Student: The target is the bacterial enzyme 3-hydroxyacyl-[acyl-carrier-protein] dehydratase: MTGPYPHPKTILPHAYPFLLIDRILDLDEGERIVCLKNVTINEEFFQGHFKDNPVMPGSLIIEAMAQTSGLMIMKEKSKIAYLGKIKDAKFRKMVVPGDQLIITSSLVDKFPPWYAFEVVASVANEIVSEAEITLSLSL
The starting binder is a nanobody: QVQLQESGGGLVEAGGSLRLSCLGSGLIVSDYFMGWFRQAPGKEREFVASIDDDSDMTNYADSVKGRFTISRDNAKNTVYLQMSSLKPEDTAVYYCAGKRLRGETVWGQGTQVTVSS

Predicted starting complex, target first:
């Protein structure tokens, strides 16, 4: 696997099976990040959500947005980012196995250790979800 | 018009306790992410503790965990920092600050805490 950006597992404290972000696609430090989540039929949550009708839970889309946002502000695995607030979350289209979720997070304000983001998730260039979130880094 | 005023600083012996207060004027502290910061001579200002505007979730610097407690009394429009088991390395000017999304940070003027051995 090659690219200009480190693998998310080297930055986030998350591990299998809760590390959702597969790759950083673009990073403008302190401004904006773009990440990829491949949504596959093998995801454990599809076993229960829902039997014979796999749909990615909106709550896990929010988690992927939080991990994407954390990748913008974290530099090393020794820190944890706590999700502080979710505001104006909208789920516009269902996300299903086979989708590639492209998540763009923009830093809109900060007062370290507090950070605020506007986050958009897209599949095939169509917005499927959006939210405002805040993270607080542990110190 | 919008102010944060710290109080409760002073000289205290190592192992002692102090409670700092941060009174809001012209703002409602429960609408703000509120934090305590400190600055020792010759050092940069550092984060100490925070309390979230909606959830009351708290966060602490590792150096003060288990010794300091942040709290908020909305009826008095006041944020507190209860400091226990004080050490000489806690000597600093302590600042209260408040932040709203897309707003300017509001800083207090600071209160001196001096811990003698």
């Amino acid at each position: 696997m090659t690219g200009p950006y480190p693998h998310p597992k080297t930055i986030l404290p998350h591990a299998y099976p809760f590390l959702l972000i597969d790759r950083i696609l673009d990073l403008d430090e302190g401004e904006r990040i773009v990440c990829l989540k491949n949504v596959t039929i093998n995801e454990e949550f599809f076993q229960g959500h829902f039997k014979d009708n796999p749909v990615m839970p909106g709550s896990l889309i929010i988690e992927a947005m939080a991990q994407t946002s954390g990748l913008m502000i974290m530099k090393e695995k020794s820190k944890i980012a706590y999700l502080g607030k979710i505001k104006d979350a909208k789920f516009r289209k269902m996300v299903v196995p086979g989708d590639q979720l492209i998540i763009t997070s923009s830093l809109v304000d900060k007062f370290p250790p507090w950070y605020a983001f506007e986050v958009v998730a897209s599949v095939a260039n169509e917005i499927v979800s959006e939210a405002e979130i805040t993270l607080s880094l542990s110190l | 018009q919008v102010q944060l005023q710290e109080s409760g600083g002073g000289l205290v012996e190592a192992g002692g306790s102090l409670r700092l207060s941060c009174l809001g004027s012209g703002l409602i502290v429960s609408d703000y992410f509120m934090g305590w910061f400190r600055q020792a001579p010759g050092k940069e200002r550092e984060f100490v503790a925070s309390i979230d505007d909606d959830s009351d979730m708290t966060n602490y610097a590792d150096s003060v965990k288990g010794r300091f407690t942040i709290s908020r009394d909305n009826a008095k429009n006041t944020v507190y920092l209860q400091m226990s088991s004080l050490k000489p390395e806690d000597t600093a000017v302590y600042y209260c600050a408040g932040k709203r999304l897309r707003g300017e940070t509001v800083w207090g003027q600071g209160t001196q805490v001096t811990v003698s051995s």
Both chains are numbered sequentially from their first residue. Every structure and every verdict on binding here is computed, not measured at the bench.

Take Leu101Trp first. Leu101 is in CDR3 and packs against the target's Trp114. Should Leu101Trp go into the affinity-maturation round?

Tutor: No; it is predicted to weaken binding. Trp101 reaches more of the target, packing on Asp109, Lys110, Trp114, Ala116 and Thr134, so the contacts don't explain the loss. The working design keeps Leu101.

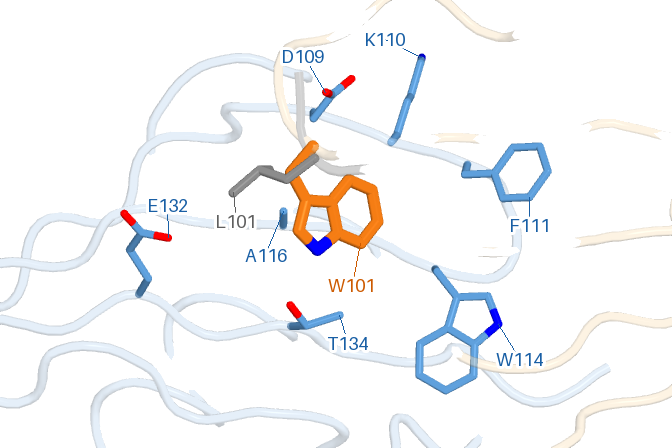
Leu101Trp, with the old side chain in gray, the new one in orange and target residues including Trp114, Ala116 and Thr134 in blue. Here and below, any dashes link polar atoms that lie close in one sampled model; the text goes by what most predictions agree on, which may be fewer bonds.

Student: Next is Asn59Leu in CDR2. The Asn59 side chain hydrogen-bonds to the backbone of the target's Leu137. If the working design acquires this change, which direction would binding move?

Tutor: Upward, by the prediction. Leu59 gives up that hydrogen bond and packs on the target's Tyr82 and Pro113. A greasy side chain probably suits that surface better than a polar one. Leu59 joins the working design.

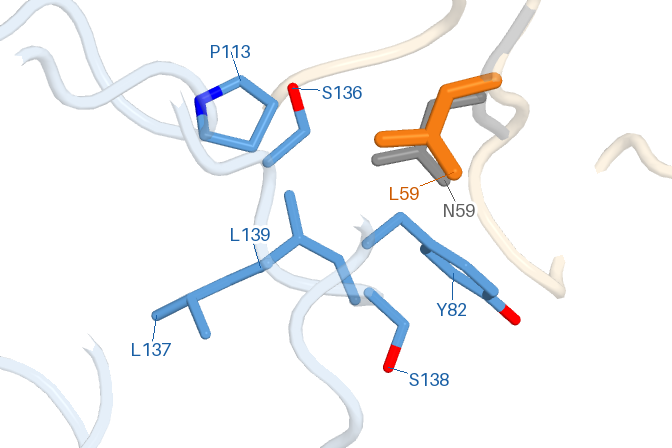
Asn59Leu, with target residues Tyr82, Pro113 and Leu137 among those drawn.

Student: Now Arg102Trp, in CDR3. Arg102 packs on the target's Val108, forms a salt bridge with its Glu118, and hydrogen-bonds through its own backbone to Asp109. Is the binder improved by this change?

Tutor: It appears not; predicted binding worsens. Trp102 keeps the Val108 packing and the backbone hydrogen bond but loses the salt bridge. The likely reason is charge: tryptophan has none to offer Glu118. Arg102 stays.

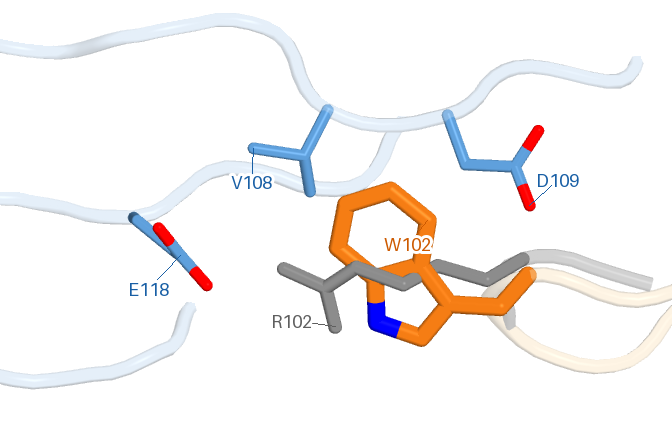
Arg102Trp, with target residues Val108, Asp109 and Glu118.

Student: Phe33Ile is in CDR1, where Phe33 packs on the target's Phe111 and Trp114. Should it go into the affinity-maturation round?

Tutor: Optional; predicted binding is about the same. Ile33 still packs on both aromatics, so one nonpolar side chain seems able to stand in for the other. Nearby, the binder's Asp52 gains a salt bridge with the target's Lys85, while Leu59 loses Tyr82. The working design keeps Phe33.

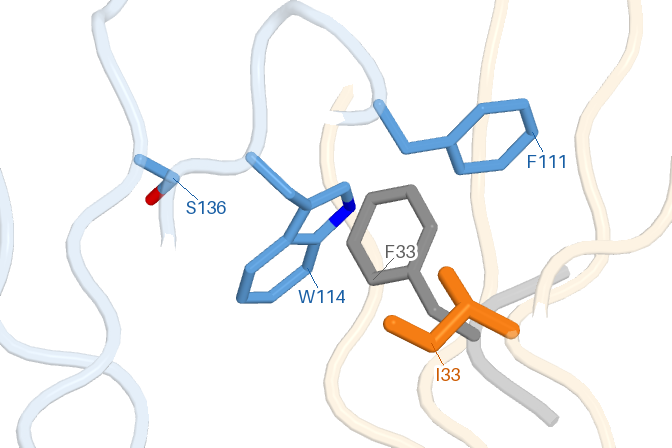
Phe33Ile, with target residues Phe111, Trp114 and Ser136.

Student: Consider Met57Phe + Leu59Phe + Arg102Ile. Met57 only grazes the target's Leu83 and Gly84, Leu59 packs on Tyr82 and Pro113, and Arg102 has the contacts we just discussed. Which way would binding move?

Tutor: Sharply downward, according to the prediction. The model doesn't settle on a reliable placement, so there are no new contacts to read. Losing the charge at 102 probably hurts, as it seemed to with Arg102Trp, but the three changes can't be separated. The working design is unchanged.

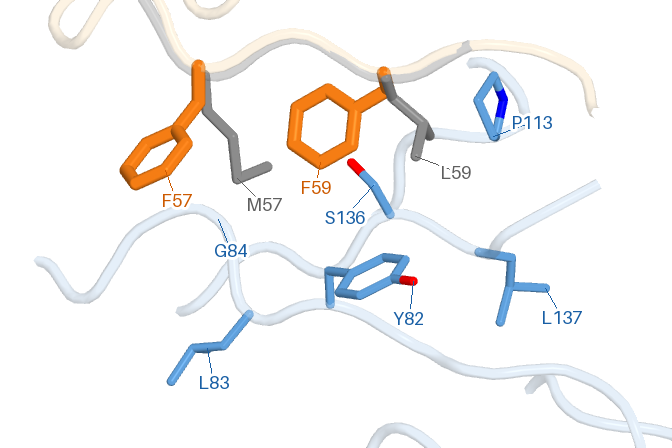
Met57Phe and Leu59Phe, with the variant laid onto the earlier design's pose, near target residues Tyr82, Leu83 and Pro113.

Student: Then Ser50Gly + Asp52Ile + Leu101Trp. In CDR2, Ser50 has no steady contact and Asp52 sits lightly near the target's Gly84 and Lys85. Leu101 packs on Trp114. Is the binder improved?

Tutor: It appears so, by prediction. Ile52 packs on Gly84 and Trp114. Trp101 spreads over Asp109, Lys110, Phe111, Trp114, Ala116 and Thr134, and hydrogen-bonds to Thr134. Gly50 lies close to Trp114, and Arg102 adds a salt bridge with Glu132. More nonpolar surface against Trp114 may be the gain. Leu101Trp alone scored worse, but that was before Leu59 arrived, so we can't say which neighbor makes the difference. All three changes are carried forward.

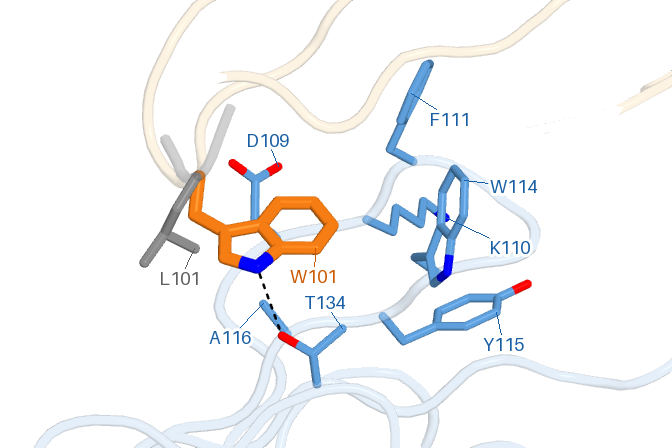
Leu101Trp in the triple variant, with target residues Phe111, Trp114, Tyr115 and Thr134 among those drawn.

Student: Next, Phe33Gly + Ile52His + Asp54Asn. Phe33 now packs on the target's Phe111, Trp114 and Thr134, Ile52 on Gly84 and Trp114, and Asp54 on nothing steadily. Should this go into the affinity-maturation round?

Tutor: No; it is predicted to undermine binding badly. Gly33 hardly meets Trp114. His52 hydrogen-bonds to Trp114 and Ser136 but loses its packing, and Asn54 still has no steady contact. The shared loss of nonpolar bulk at 33 and 52 is the likeliest cause. None of it is kept.

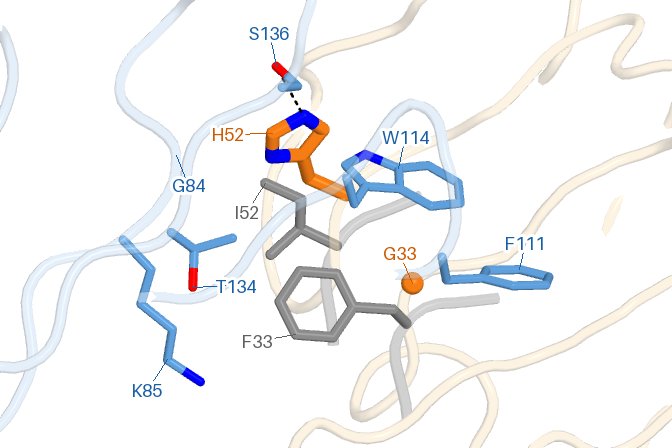
Ile52His and Phe33Gly, with target residues Gly84, Phe111, Trp114 and Ser136 among those drawn.

Student: What about Phe33Asn + Ile52Val + Arg102Gln? Phe33 and Ile52 pack as before, and Arg102 has its backbone hydrogen bond to Asp109 plus salt bridges with Glu118 and Glu132. Which direction would binding move?

Tutor: Far downward, most likely, in the model's view. Asn33 still touches Phe111 and Trp114, and Val52 still touches Trp114. Gln102 keeps the backbone hydrogen bond but neither salt bridge. Lost charge at 102 is a plausible cause, though the other changes may contribute. The working design stands.

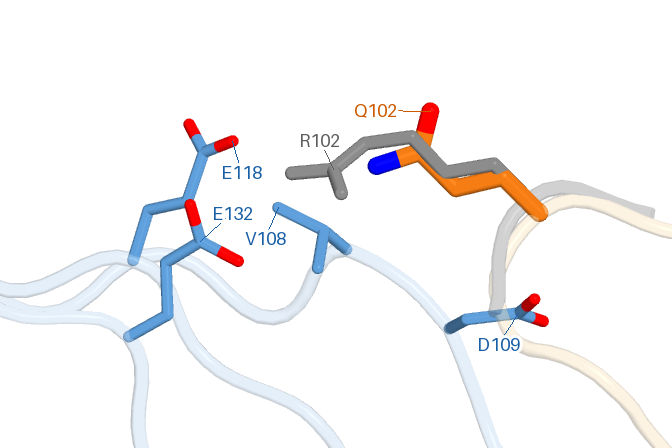
Arg102Gln, with target residues Val108, Asp109, Glu118 and Glu132.

Student: Trp101Tyr swaps one aromatic for another. Trp101 has the broad packing you described and the hydrogen bond to Thr134. Is the binder improved?

Tutor: It appears not; predicted binding worsens. Tyr101 packs on the target's Val108, Ala116 and Glu132, losing Trp114 and the Thr134 hydrogen bond. Its smaller ring probably covers less of this surface. Trp101 stays.

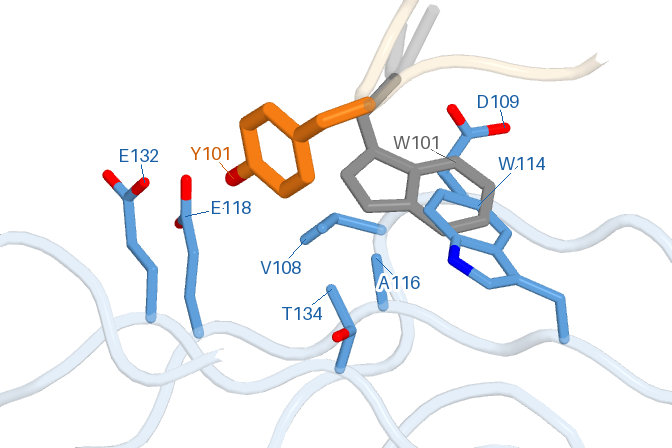
Trp101Tyr, with target residues Val108, Trp114, Ala116 and Thr134 among those drawn.

Student: Gly35Tyr + Asp54Gly + Gly98Leu comes next. Gly35 in CDR1 and Gly98 in CDR3 both lie close to the target's Phe111 without real packing, and Asp54 has no steady contact. Should it go into the affinity-maturation round?

Tutor: No; it is predicted to undermine binding severely. No dependable pose emerges, so the new contacts are unknown. Bulky side chains replacing two glycines may crowd the space near Phe111, but the variant can't show which change matters. The working design is unchanged.

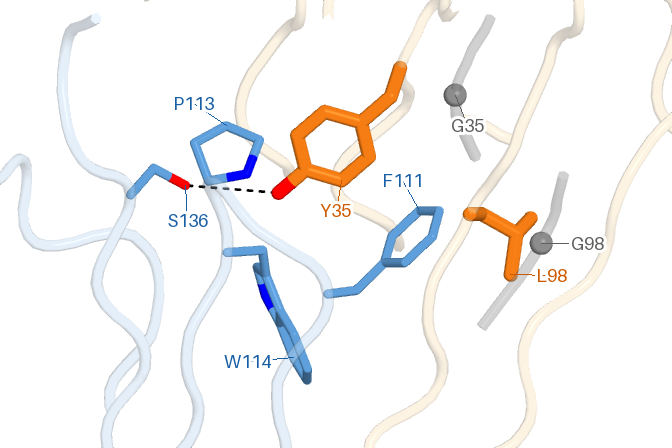
Gly35Tyr and Gly98Leu, with target residues Phe111, Pro113, Trp114 and Ser136.

Student: Now Phe33Ile + Leu59Phe + Gly98Arg. Phe33 packs on Phe111, Trp114 and Thr134, Leu59 on Pro113, and Gly98 merely sits near Phe111. If the working design acquires these, where would binding go?

Tutor: Steeply downward, by the prediction. Ile33 keeps Phe111 and Trp114, Phe59 packs on Tyr82 instead of Pro113, and Arg98 finds no steady partner. Trp101 loses its hydrogen bond to Thr134, even as the binder's Asp31 gains salt bridges with Lys85 and Lys87. Phe33Ile was neutral alone in an earlier background, so suspicion falls on the other two changes, without proof. None is adopted.

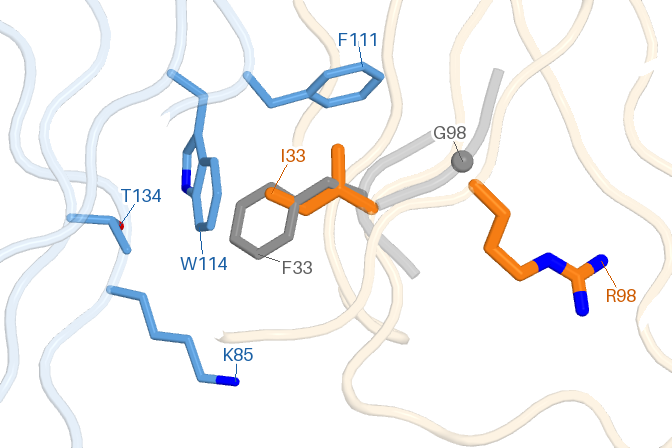
Phe33Ile and Gly98Arg, with target residues Lys85, Phe111, Trp114 and Thr134.

Student: Phe33Ile returns in Phe33Ile + Ile51Gly + Gly103Lys. Phe33 packs as before, Ile51 in CDR2 sits lightly by the target's Trp114, and Gly103 in CDR3 sits lightly by Asp109. Is the binder improved?

Tutor: It appears so, as modelled. Ile33 holds Phe111 and Trp114, while Gly51 and Lys103 stay only lightly in touch. Leu59 now also packs on Trp114, and Trp101 on Tyr115. Lysine's positive charge near Asp109 may help, but no single change can be credited. All three enter the working design.

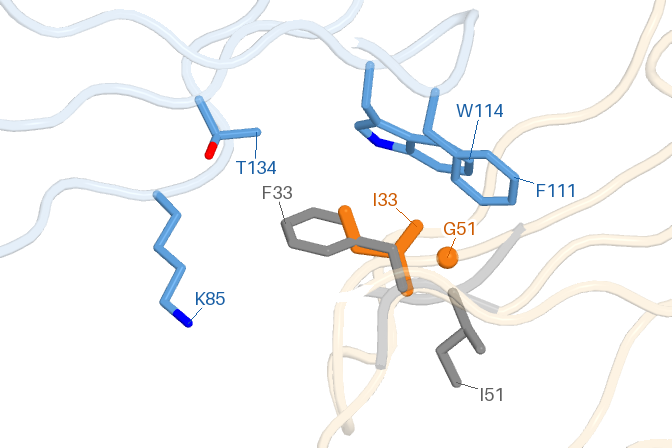
Phe33Ile and Ile51Gly, with target residues Lys85, Phe111, Trp114 and Thr134.

Student: Try Ile52Phe + Leu59Ser + Lys99Pro. Ile52 packs on Gly84 and Trp114, and Leu59 on Pro113 and Trp114. Lys99, in CDR3, packs on Phe111 and forms a salt bridge with Asp109. Should this go into the affinity-maturation round?

Tutor: No; the prediction is a large loss of binding. The pose is too uncertain to give new contacts. Proline can't replace lysine's charge opposite Asp109, and serine offers little nonpolar surface at 59; either could contribute. The working design stays put.

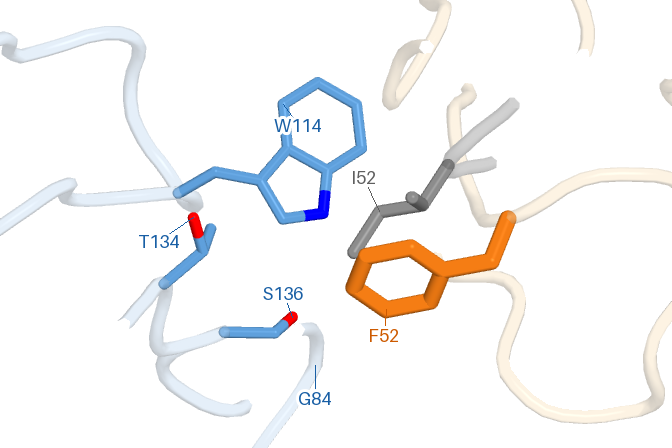
Ile52Phe, with target residues Gly84, Trp114, Thr134 and Ser136.

Student: Ile28Thr + Met57Ile + Glu104Asp touches CDR1, CDR2 and CDR3, at residues with no steady target contact. Which direction would binding move?

Tutor: Probably nowhere; it is predicted to stay about level. The new residues make no steady contact either, which fits the flat result. The working design keeps its originals.

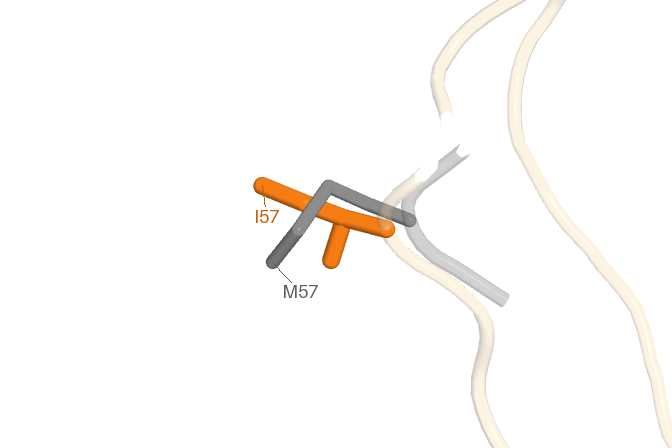
Met57Ile, with no target residue close enough to be drawn.

Student: Next, Ile33Asp + Asp53Glu + Arg102Gly. Ile33 packs on Phe111 and Trp114, and Asp53 in CDR2 forms a salt bridge with Lys85. Arg102 packs on Val108 and Glu118, with its salt bridge to Glu118 and backbone hydrogen bond to Asp109. Is the binder improved?

Tutor: It appears not; predicted binding falls a long way. Asp33 gains a salt bridge with Lys85 but loses Trp114, Glu53 keeps its salt bridge, and Gly102 retains only the backbone hydrogen bond. Trp101 also lets go of Tyr115 and Thr134. A charge facing aromatics at 33 and a missing one at 102 are the likely faults, though they can't be weighed separately. Nothing is carried forward.

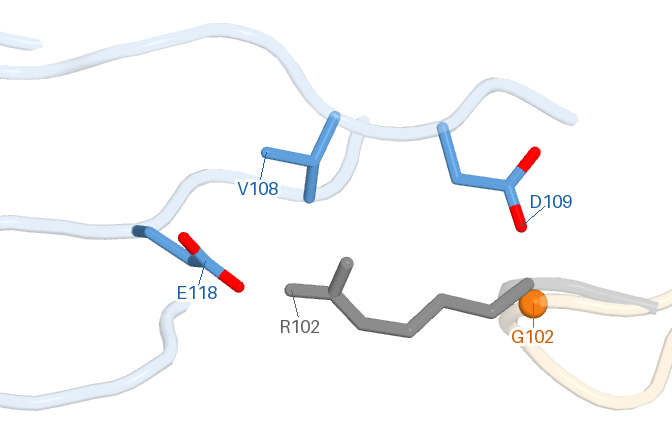
Arg102Gly, with target residues Val108, Asp109 and Glu118.

Student: And Ile33Trp alone? Ile33 still packs on Phe111 and Trp114. Should it go into the affinity-maturation round?

Tutor: No; it is predicted to undermine binding heavily. Trp33 packs on Trp114 and Thr134 but loses Phe111, and Trp101 loses Tyr115. Tryptophan is probably too large here, since the smaller Phe and Ile both served. Ile33 stays.

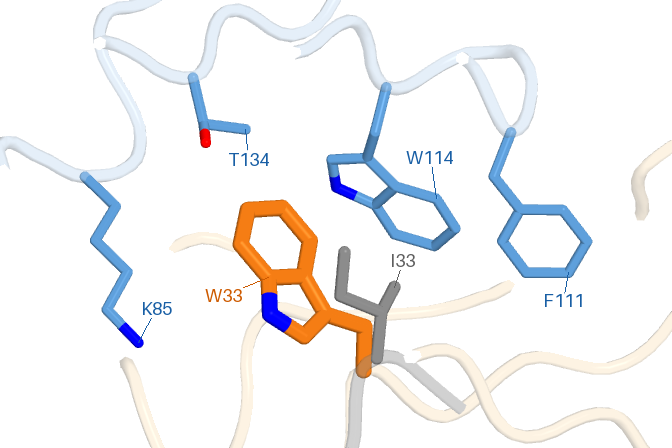
Ile33Trp, with target residues Lys85, Phe111, Trp114 and Thr134.

Student: Which design finishes on top, and how does it differ from the start?

Tutor: The one completed by Phe33Ile + Ile51Gly + Gly103Lys. It also carries Ser50Gly, Asp52Ile, Asn59Leu and Leu101Trp, and it is predicted to bind far better than the start: QVQLQESGGGLVEAGGSLRLSCLGSGLIVSDYIMGWFRQAPGKEREFVAGGIDDSDMTLYADSVKGRFTISRDNAKNTVYLQMSSLKPEDTAVYYCAGKRWRKETVWGQGTQVTVSS

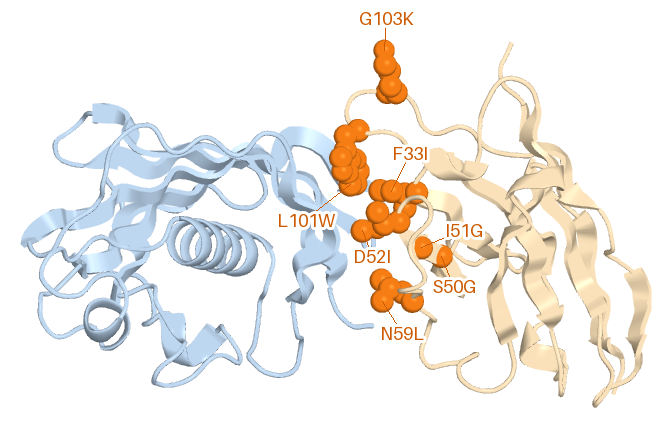
The whole final complex, with the target in pale blue, the binder in pale orange and the side chains that differ from the start as orange spheres.

Student: So what does this target want from a binder?

Tutor: The predictions favor nonpolar side chains around the target's Phe111, Pro113 and Trp114, framed by well-placed charges. At 33, Phe or Ile serves; Trp fails alone, and Gly, Asn and Asp appear only in losing combinations. At 59, Leu beats Asn, while Phe and Ser appear only in losing combinations. Ile52 belongs to the best design, though no variant isolates it. At 101, Trp beats Tyr in the improved background, but it lost to Leu in the original one, so its value depends on its surroundings.

Among the charges, Arg102 opposite Glu118 looks most important: Trp there is worse alone, and every combination replacing Arg loses heavily. Keeping Lys99 opposite Asp109 and Asp53 opposite Lys85 also seems wise, though neither was tested alone. Avoid bulk at Gly35 and Gly98, with the same caution. Mild swaps at 28, 57 and 104 look neutral together, so those positions offer little to gain.